# Reading the interface of a TnpV minibinder

The target is the TnpV protein from Vagococcus: MEHSQLSVYETFNQISSSEEATIYWGKYGRLALSCLKEQAPDVYVKLVMTNKLTPWVHETNEWLTAHRLRLLNKALDAAPLPKEASIKEIADHHIKISASLEETITMELINKIQTTSFVSP

The starting design is a 73-residue minibinder: SRPVDEILDFIEKAIKRVMKNHGHDKKIRKIMEKKVIKRAREMAEEKGIDDDIADVIIEVIKYLFKRIEERNQ

Here is the predicted structure of the unmutated complex.
């Protein structure tokens, strides 16, 4: 049985690493987890200790996945490819759009983490 | 020639083959789409392509197969 603050911390890290290794988070779930750990490590620990991390990460992944698709469709509608575009032209167009979308999504995610109340008074 | 271009060349050949041989069979097109995606991910890993770019390559494959589907309607 654990008997020290450091021992409890070590057990917590082992449990957290094991859960992370066994759960497929999705691309935006992994991004969300990384941003949460970096931007709000105290909230990260709280979510783990209260068993709320997995639901939050999953929900955030689903939200950002759907949001990215909406943004992509809008970008493609605003700058349509010609029907005769080559595969390389299509890929380059999608790469350019994707870089912009990922920047937007990352900033929106960080803002959500920083402005969301995870703690009630 | 970029490592991404090698993958795009593979995709182009695969798409042309699907359109020629399986363009009318939705079930086979779905199977072929999954196989092309799997191979493209393997190639991206072998070539050291960034995961974000690999994801865009997969997105392009899905886009191309969607265009084949729309063409057959």
């Amino acid at each position: 049985m654990e008997h020290s603050q450091l021992s409890v911390y070590e057990t917590f890290n082992q449990i957290s690493s094991s859960e992370e290794a066994t759960i497929y988070w999705g691309k935006y779930g992994r991004l969300a987890l990384s941003c949460l750990k970096e931007q709000a490590p105290d909230v990260y620990v709280k979510l783990v200790m209260t068993n709320k991390l997995t639901p939050w990460v999953h929900e955030t992944n689903e939200w950002l996945t759907a949001h990215r698709l909406r943004l992509l469709n809008k970008a493609l509608d605003a700058a349509p490819l010609p029907k005769e575009a080559s595969i390389k032209e299509i890929a380059d167009h999608h790469i350019k759009i994707s870089a912009s979308l990922e920047e937007t999504i990352t900033m929106e995610l960080i803002n959500k983490i920083q402005t969301t109340s995870f703690v009630s008074p | 020639s970029r490592p991404v271009d090698e993958i795009l060349d593979f995709i182009e050949k695969a798409i042309k083959r699907v359109m020629k041989n399986h363009g009318h069979d939705k079930k086979i097109r779905k199977i072929m789409e999954k196989k092309v995606i799997k191979r493209a991910r393997e190639m991206a890993e072998e070539k050291g392509i960034d995961d974000d770019i690999a994801d865009v390559i997969i997105e392009v494959i899905k886009y191309l197969f969607k265009r084949i589907e729309e063409r057959n309607q």

The site on the target is mostly helical. It includes a largely hydrophobic surface formed by Leu72, Ile87, Ile90, Ala91, His94 and Ile95, with Leu81 and Lys83 in an adjoining loop. Charged residues such as Lys27, Arg30, Arg68, Lys88 and Asp92 lie around it. The binder approaches with helix 1 and helix 3.

All structures and outcomes here are computed, and none has been tested by experiment. Each candidate carries one binder substitution and is compared with the parent sequence, the best design up to that point.

## 1. V56L

Q: What does V56L, which adds a carbon to a hydrophobic side chain in helix 3, do to the design?

A: Predicted affinity falls sharply. The binder's Val56 rests against target His94 and Ile95, but with leucine the complex cannot be modelled reliably. Leucine branches farther from the backbone than valine, which may put its bulk where the target has no room. The parent sequence stands.

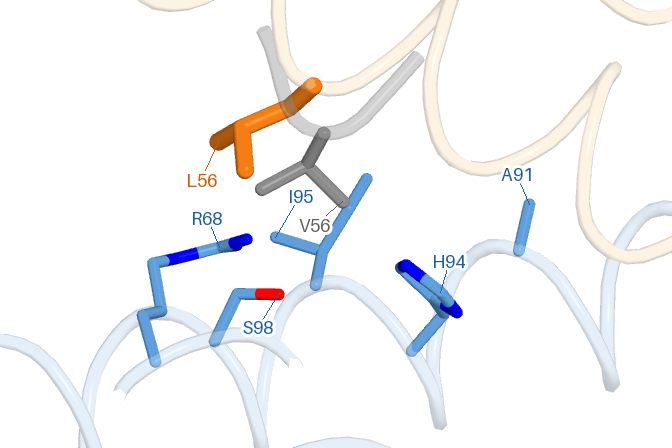
V56L is shown beside target Arg68, Ala91, His94, Ile95 and Ser98, with the old side chain gray, the new one orange and target residues blue. Only one of the repeated predictions is pictured each time, with dashes for its possible hydrogen bonds; some don't hold up in repeat predictions, and the text doesn't count them.

## 2. E59A

Q: How does E59A, which trims an acidic side chain in helix 3 to a methyl group, compare?

A: It scores far below the parent sequence and is dropped. Binder Glu59 forms a salt bridge with target Arg68, lies against Leu72 and His94, and hydrogen-bonds to that histidine. Alanine has neither the charge nor the reach for this, which probably explains why no dependable bound arrangement emerges.

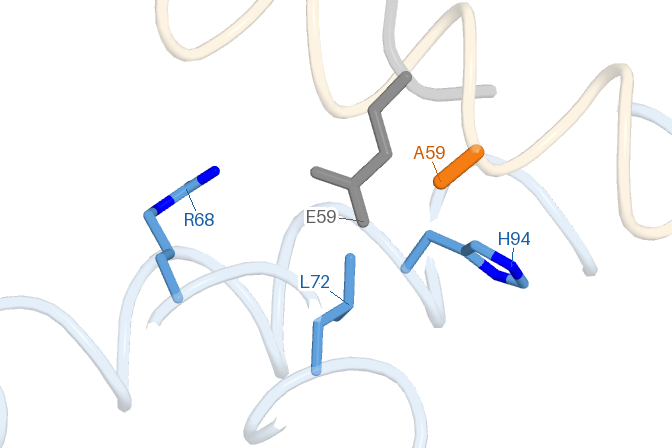
E59A is drawn with target Arg68, Leu72 and His94.

## 3. I53V

Q: What follows from I53V, a slight shortening near the start of helix 3?

A: Predicted affinity is essentially unchanged. Binder Ile53 touches target Ile95, whereas valine makes no consistent contact with the target. That contact therefore seems to contribute little. The parent sequence keeps isoleucine.

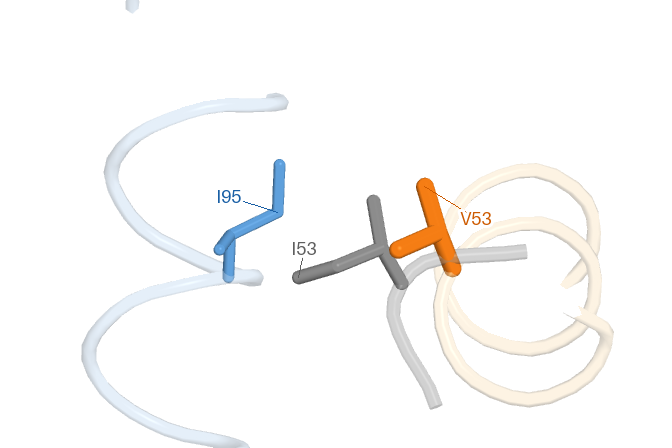
I53V is drawn with target Ile95.

## 4. E59D

Q: How does the design respond to E59D, which keeps the negative charge on a shorter side chain?

A: Predicted affinity rises, and this candidate becomes the parent sequence. Binder Asp59 retains the salt bridge to target Arg68 and the contact with Leu72, while giving up glutamate's interactions with His94. Elsewhere, binder Ile11 now meets target Ile87, and binder Arg67 settles against target Lys83.

Read alongside E59A, this suggests that the charge matters and the hydrogen bond to His94 is dispensable. The shorter acid may let the binder sit more snugly.

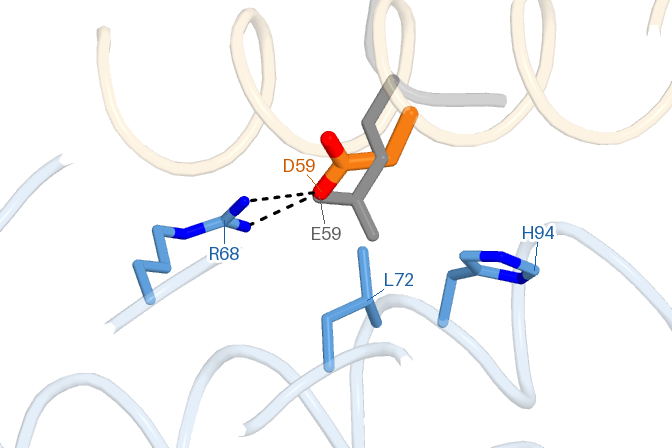
E59D is shown with target Arg68, Leu72 and His94.

## 5. V60A

Q: What is the effect of V60A, which removes two methyl groups in the middle of helix 3?

A: The candidate underperforms badly in silico. In the parent sequence, binder Val60 nestles against target Ile90, Ala91 and His94. With alanine, the binder's placement becomes uncertain, plausibly because the small side chain leaves a gap in the middle of the interface. Valine stays.

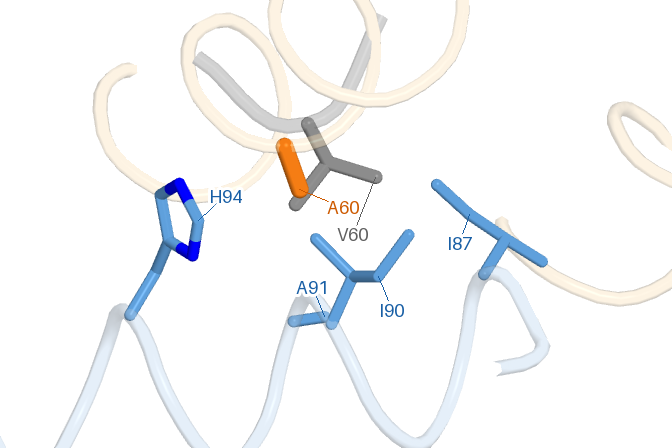
V60A appears with target Ile87, Ile90, Ala91 and His94.

## 6. V56I

Q: Where does V56I, another way of adding a carbon at this position, leave the design?

A: It scores level with the parent sequence and is not adopted. Binder Ile56 keeps valine's contacts with target His94 and Ile95 and also reaches Ser98. However, binder Asp55 loses its salt bridge to target Lys27, and binder Arg67 no longer leans on target Lys83.

Isoleucine and leucine are isomers, so their different outcomes point to shape. Like valine, isoleucine branches at the beta carbon, right next to the backbone.

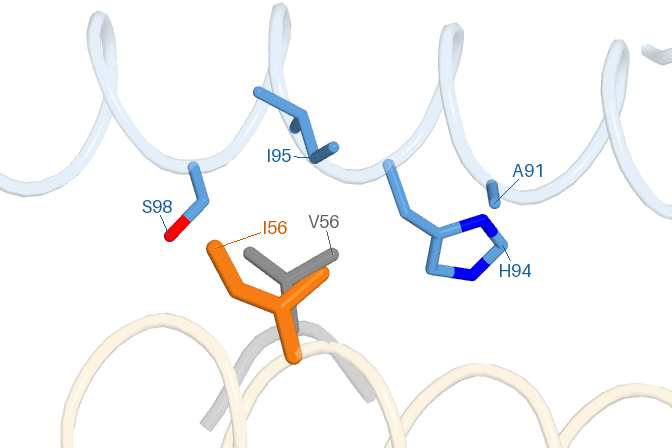
V56I is drawn with target Ala91, His94, Ile95 and Ser98.

## 7. E12F

Q: What comes of E12F, which replaces an acid in helix 1 with an aromatic ring?

A: This substitution is expected to reduce affinity greatly, so it is set aside. Binder Glu12 lies against target Ile87, and phenylalanine does too, so the contacts do not explain the result. Facing a hydrophobic residue does not guarantee that a more hydrophobic side chain will help.

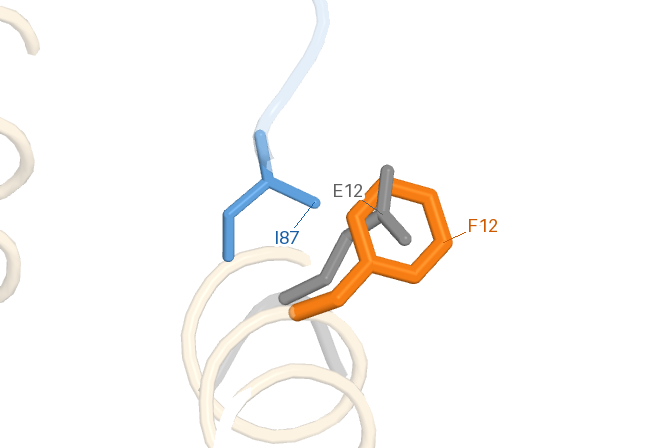
E12F is shown next to target Ile87.

## 8. R2Q

Q: How does R2Q, which removes a positive charge from the binder's N-terminal loop, fare?

A: Predicted affinity holds steady. Binder Arg2 forms a salt bridge with target Asp92 in the starting design, but it has no persistent target contact in the current parent sequence, and neither does glutamine. A salt bridge that comes and goes on a terminal loop probably adds little. Arginine is retained.

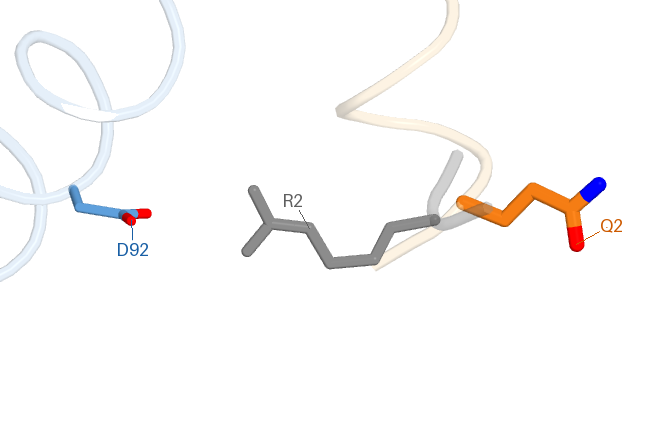
R2Q is drawn with target Asp92.

## 9. E12V

Q: What happens with E12V, which puts a small hydrophobic side chain in helix 1?

A: Predicted affinity decreases steeply, and glutamate stays. Where binder Glu12 touches target Ile87, the valine candidate yields no trustworthy model of the complex. Since both a large and a small hydrophobic replacement do poorly, glutamate's charge or flexibility may matter, perhaps by stabilizing the binder's own helix. The contacts alone cannot settle this.

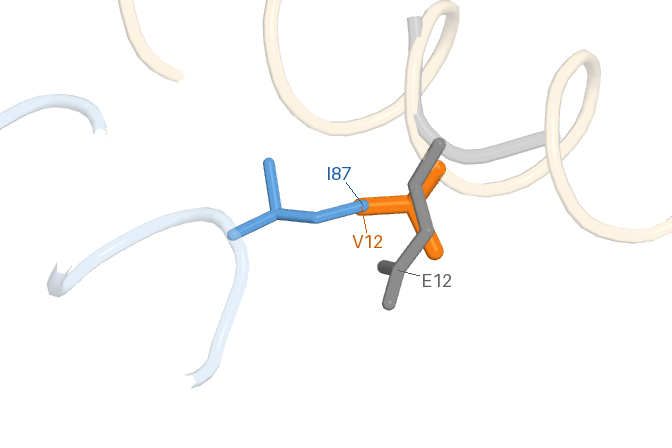
E12V appears beside target Ile87.

## 10. L8V

Q: What does L8V, which shortens a hydrophobic side chain in helix 1, bring?

A: The candidate scores well below the parent sequence, by a wide margin, and is discarded. Binder Leu8 spans target Ile87, Lys88 and Ala91, but valine falls short of Ala91. Other contacts disappear too: binder Ile11 with target Ile87, binder Val60 with target Ile90, and binder Tyr63 with target Leu81. Leucine's length appears to help seat both helices.

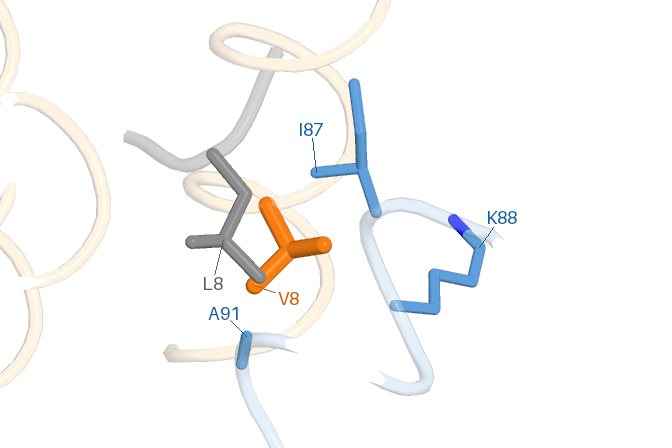
L8V is shown with target Ile87, Lys88 and Ala91.

## 11. V56L

Q: How does V56L behave in a parent sequence that now carries E59D?

A: It again underperforms heavily in silico. Binder Val56 still sits against target His94 and Ile95, and leucine once more leaves the binder without a credible position. The same result in both backgrounds supports the inference that leucine's shape fits poorly here. Valine remains.

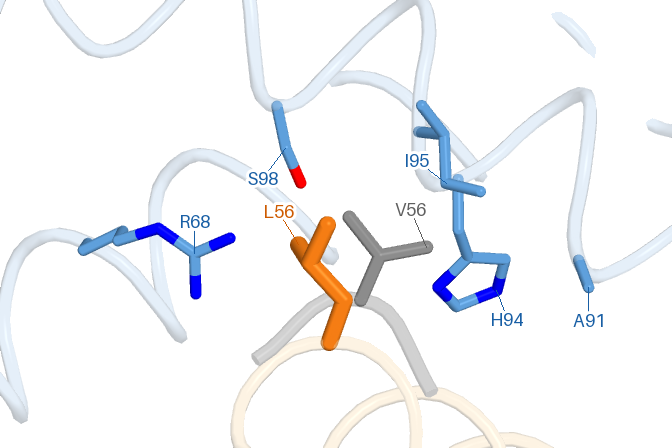
V56L is drawn with target Arg68, Ala91, His94, Ile95 and Ser98.

## 12. D59F

Q: What results from D59F, which exchanges the short acid in helix 3 for an aromatic ring?

A: Predicted affinity falls a long way, so aspartate is kept. Binder Asp59 pairs with target Arg68 and touches Leu72. A ring could in principle suit that leucine, but it cannot form the salt bridge, and no convincing complex is predicted. Both uncharged replacements at this position do poorly, which suggests a need for negative charge.

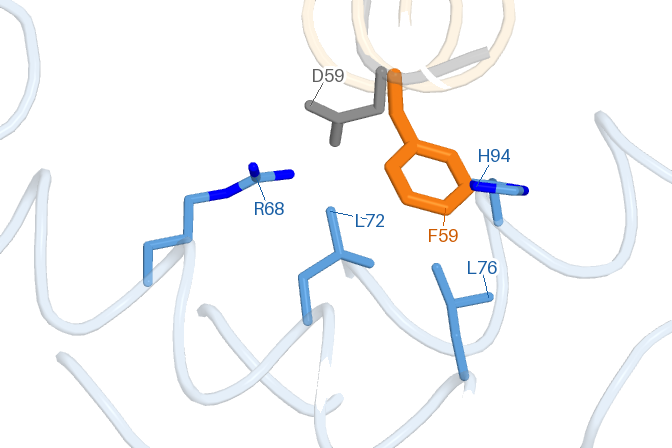
D59F is laid onto the earlier design's pose, with target Arg68, Leu72, Leu76 and His94.

## 13. R67W

Q: How does R67W, which places a bulky ring system late in helix 3, compare?

A: It scores far below the parent sequence and goes no further. Binder Arg67 lies along target Lys83 and hydrogen-bonds to its backbone, while tryptophan only grazes that residue. Binder Ile11 also loses contact with target Ile87.

At the other end of helix 3, binder Asp51 gains a salt bridge to target Arg30 and binder Asp52 settles against target Lys27, without making up the deficit. Arginine's long, flexible hydrogen-bond donor seems better suited to the target's loop.

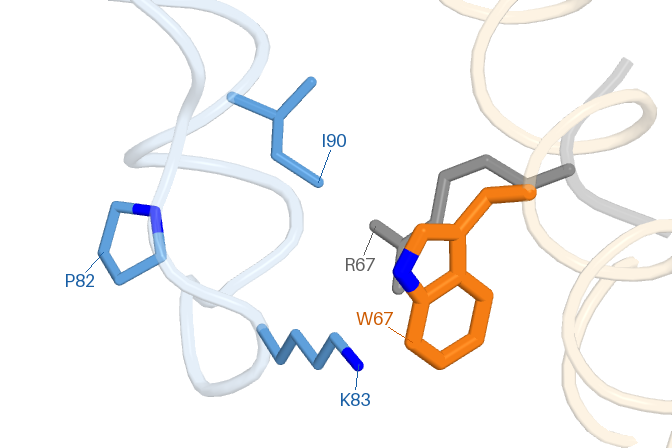
R67W is shown with target Pro82, Lys83 and Ile90.

## 14. V60I

Q: What is the outcome of V60I, which adds a carbon in the middle of helix 3?

A: The candidate outperforms the parent sequence in silico and replaces it. Binder Ile60 meets the same target residues as valine, namely Ile90, Ala91 and His94, although binder Leu64 loses touch with target Ile87. The progression from alanine through valine to isoleucine suggests that filling this space more completely is favored.

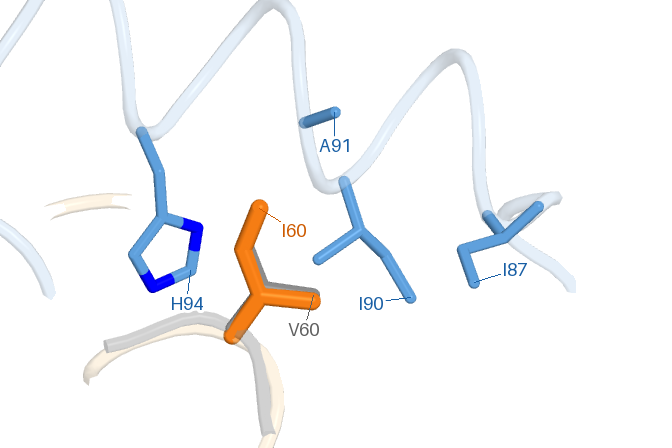
V60I appears with target Ile87, Ile90, Ala91 and His94.

## 15. F65N

Q: What does F65N, which swaps an aromatic ring in helix 3 for a small amide, do?

A: Predicted affinity increases, making this the new parent sequence. Neither side chain has a lasting contact with the target, yet binder Ile53 regains contact with target Ile95 and binder Leu64 with target Ile87. The effect is presumably indirect, perhaps a small shift in how the binder's helices fit together, though the contacts do not reveal its cause.

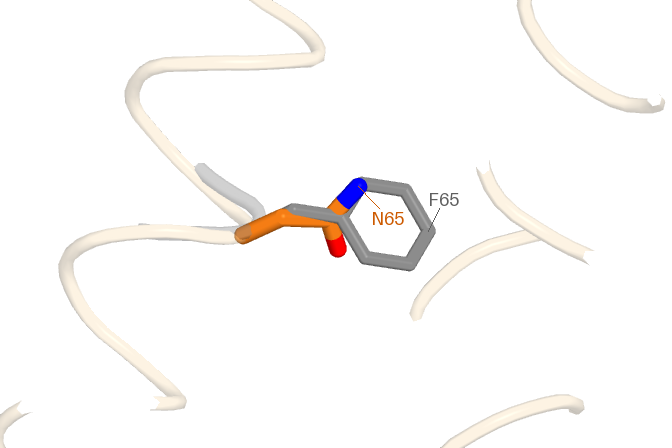
F65N is shown with no target residue close enough to be drawn.

## 16. D5N

Q: How does D5N, which neutralizes an acid early in helix 1, affect the design?

A: Predicted affinity stays about the same. Binder Asp5 only brushes target Lys88, as does asparagine, so the charge seems to do little here. Binder Arg2 loses the salt bridge to target Asp92 that it makes in this parent sequence, and binder Leu64 again loses target Ile87, with no apparent cost. Aspartate is retained.

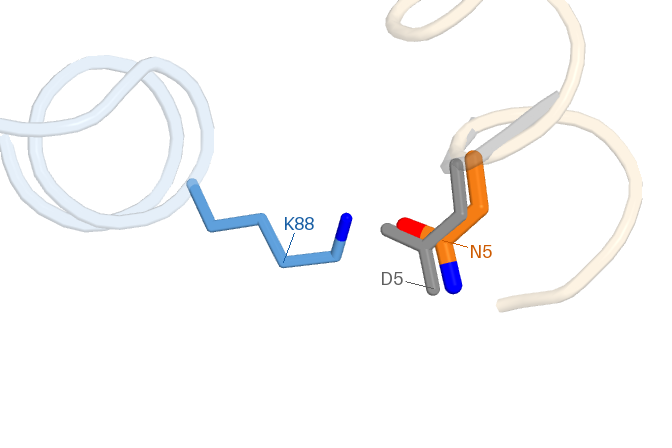
D5N is drawn with target Lys88.

## The resulting design

The best design carries E59D/V60I/F65N. It scores far above the starting design, and its interface is predicted with confidence.

Its sequence is: SRPVDEILDFIEKAIKRVMKNHGHDKKIRKIMEKKVIKRAREMAEEKGIDDDIADVIIDIIKYLNKRIEERNQ

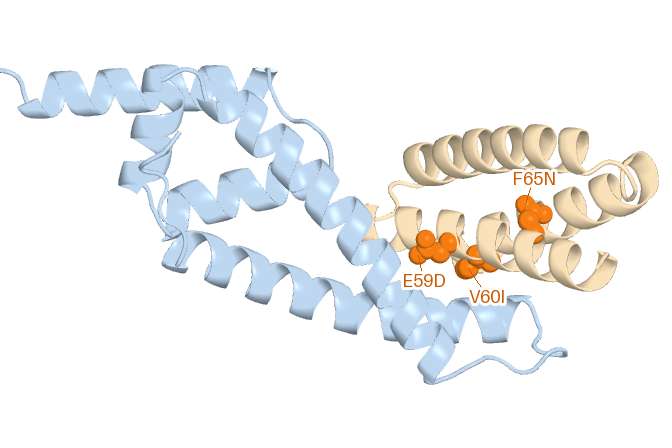
The whole final complex is shown with the target pale blue, the binder pale orange and the side chains that differ from the start as orange spheres.

## What this target wants from a binder

The predictions favor a closely fitted hydrophobic center. Binder position 60 does best with isoleucine against target Ile90, Ala91 and His94. Position 56 suits beta-branched valine or isoleucine against target His94 and Ile95, and position 8 suits leucine, which reaches target Ile87 and Ala91. Binder Tyr63 extends this surface toward target Leu81, although no candidate tests it.

Around that center, the models prefer an acid at binder position 59 to pair with target Arg68, with aspartate ahead of glutamate. They also favor keeping binder Arg67 for the backbone of target Lys83, and binder Glu12 beside target Ile87. Binder Asp51, Asp52 and Asp55 complement target Arg30 and Lys27, but are untested individually, and the latter two aspartates lie near the like-charged target Glu102. Away from the interface, asparagine is preferred to phenylalanine at binder position 65, while positions 2, 5 and 53 tolerate the modest substitutions tried.

The predictions argue against shrinking binder positions 8 or 60, placing leucine at 56, removing the charge at 59, or putting hydrophobic replacements at 12 or 67.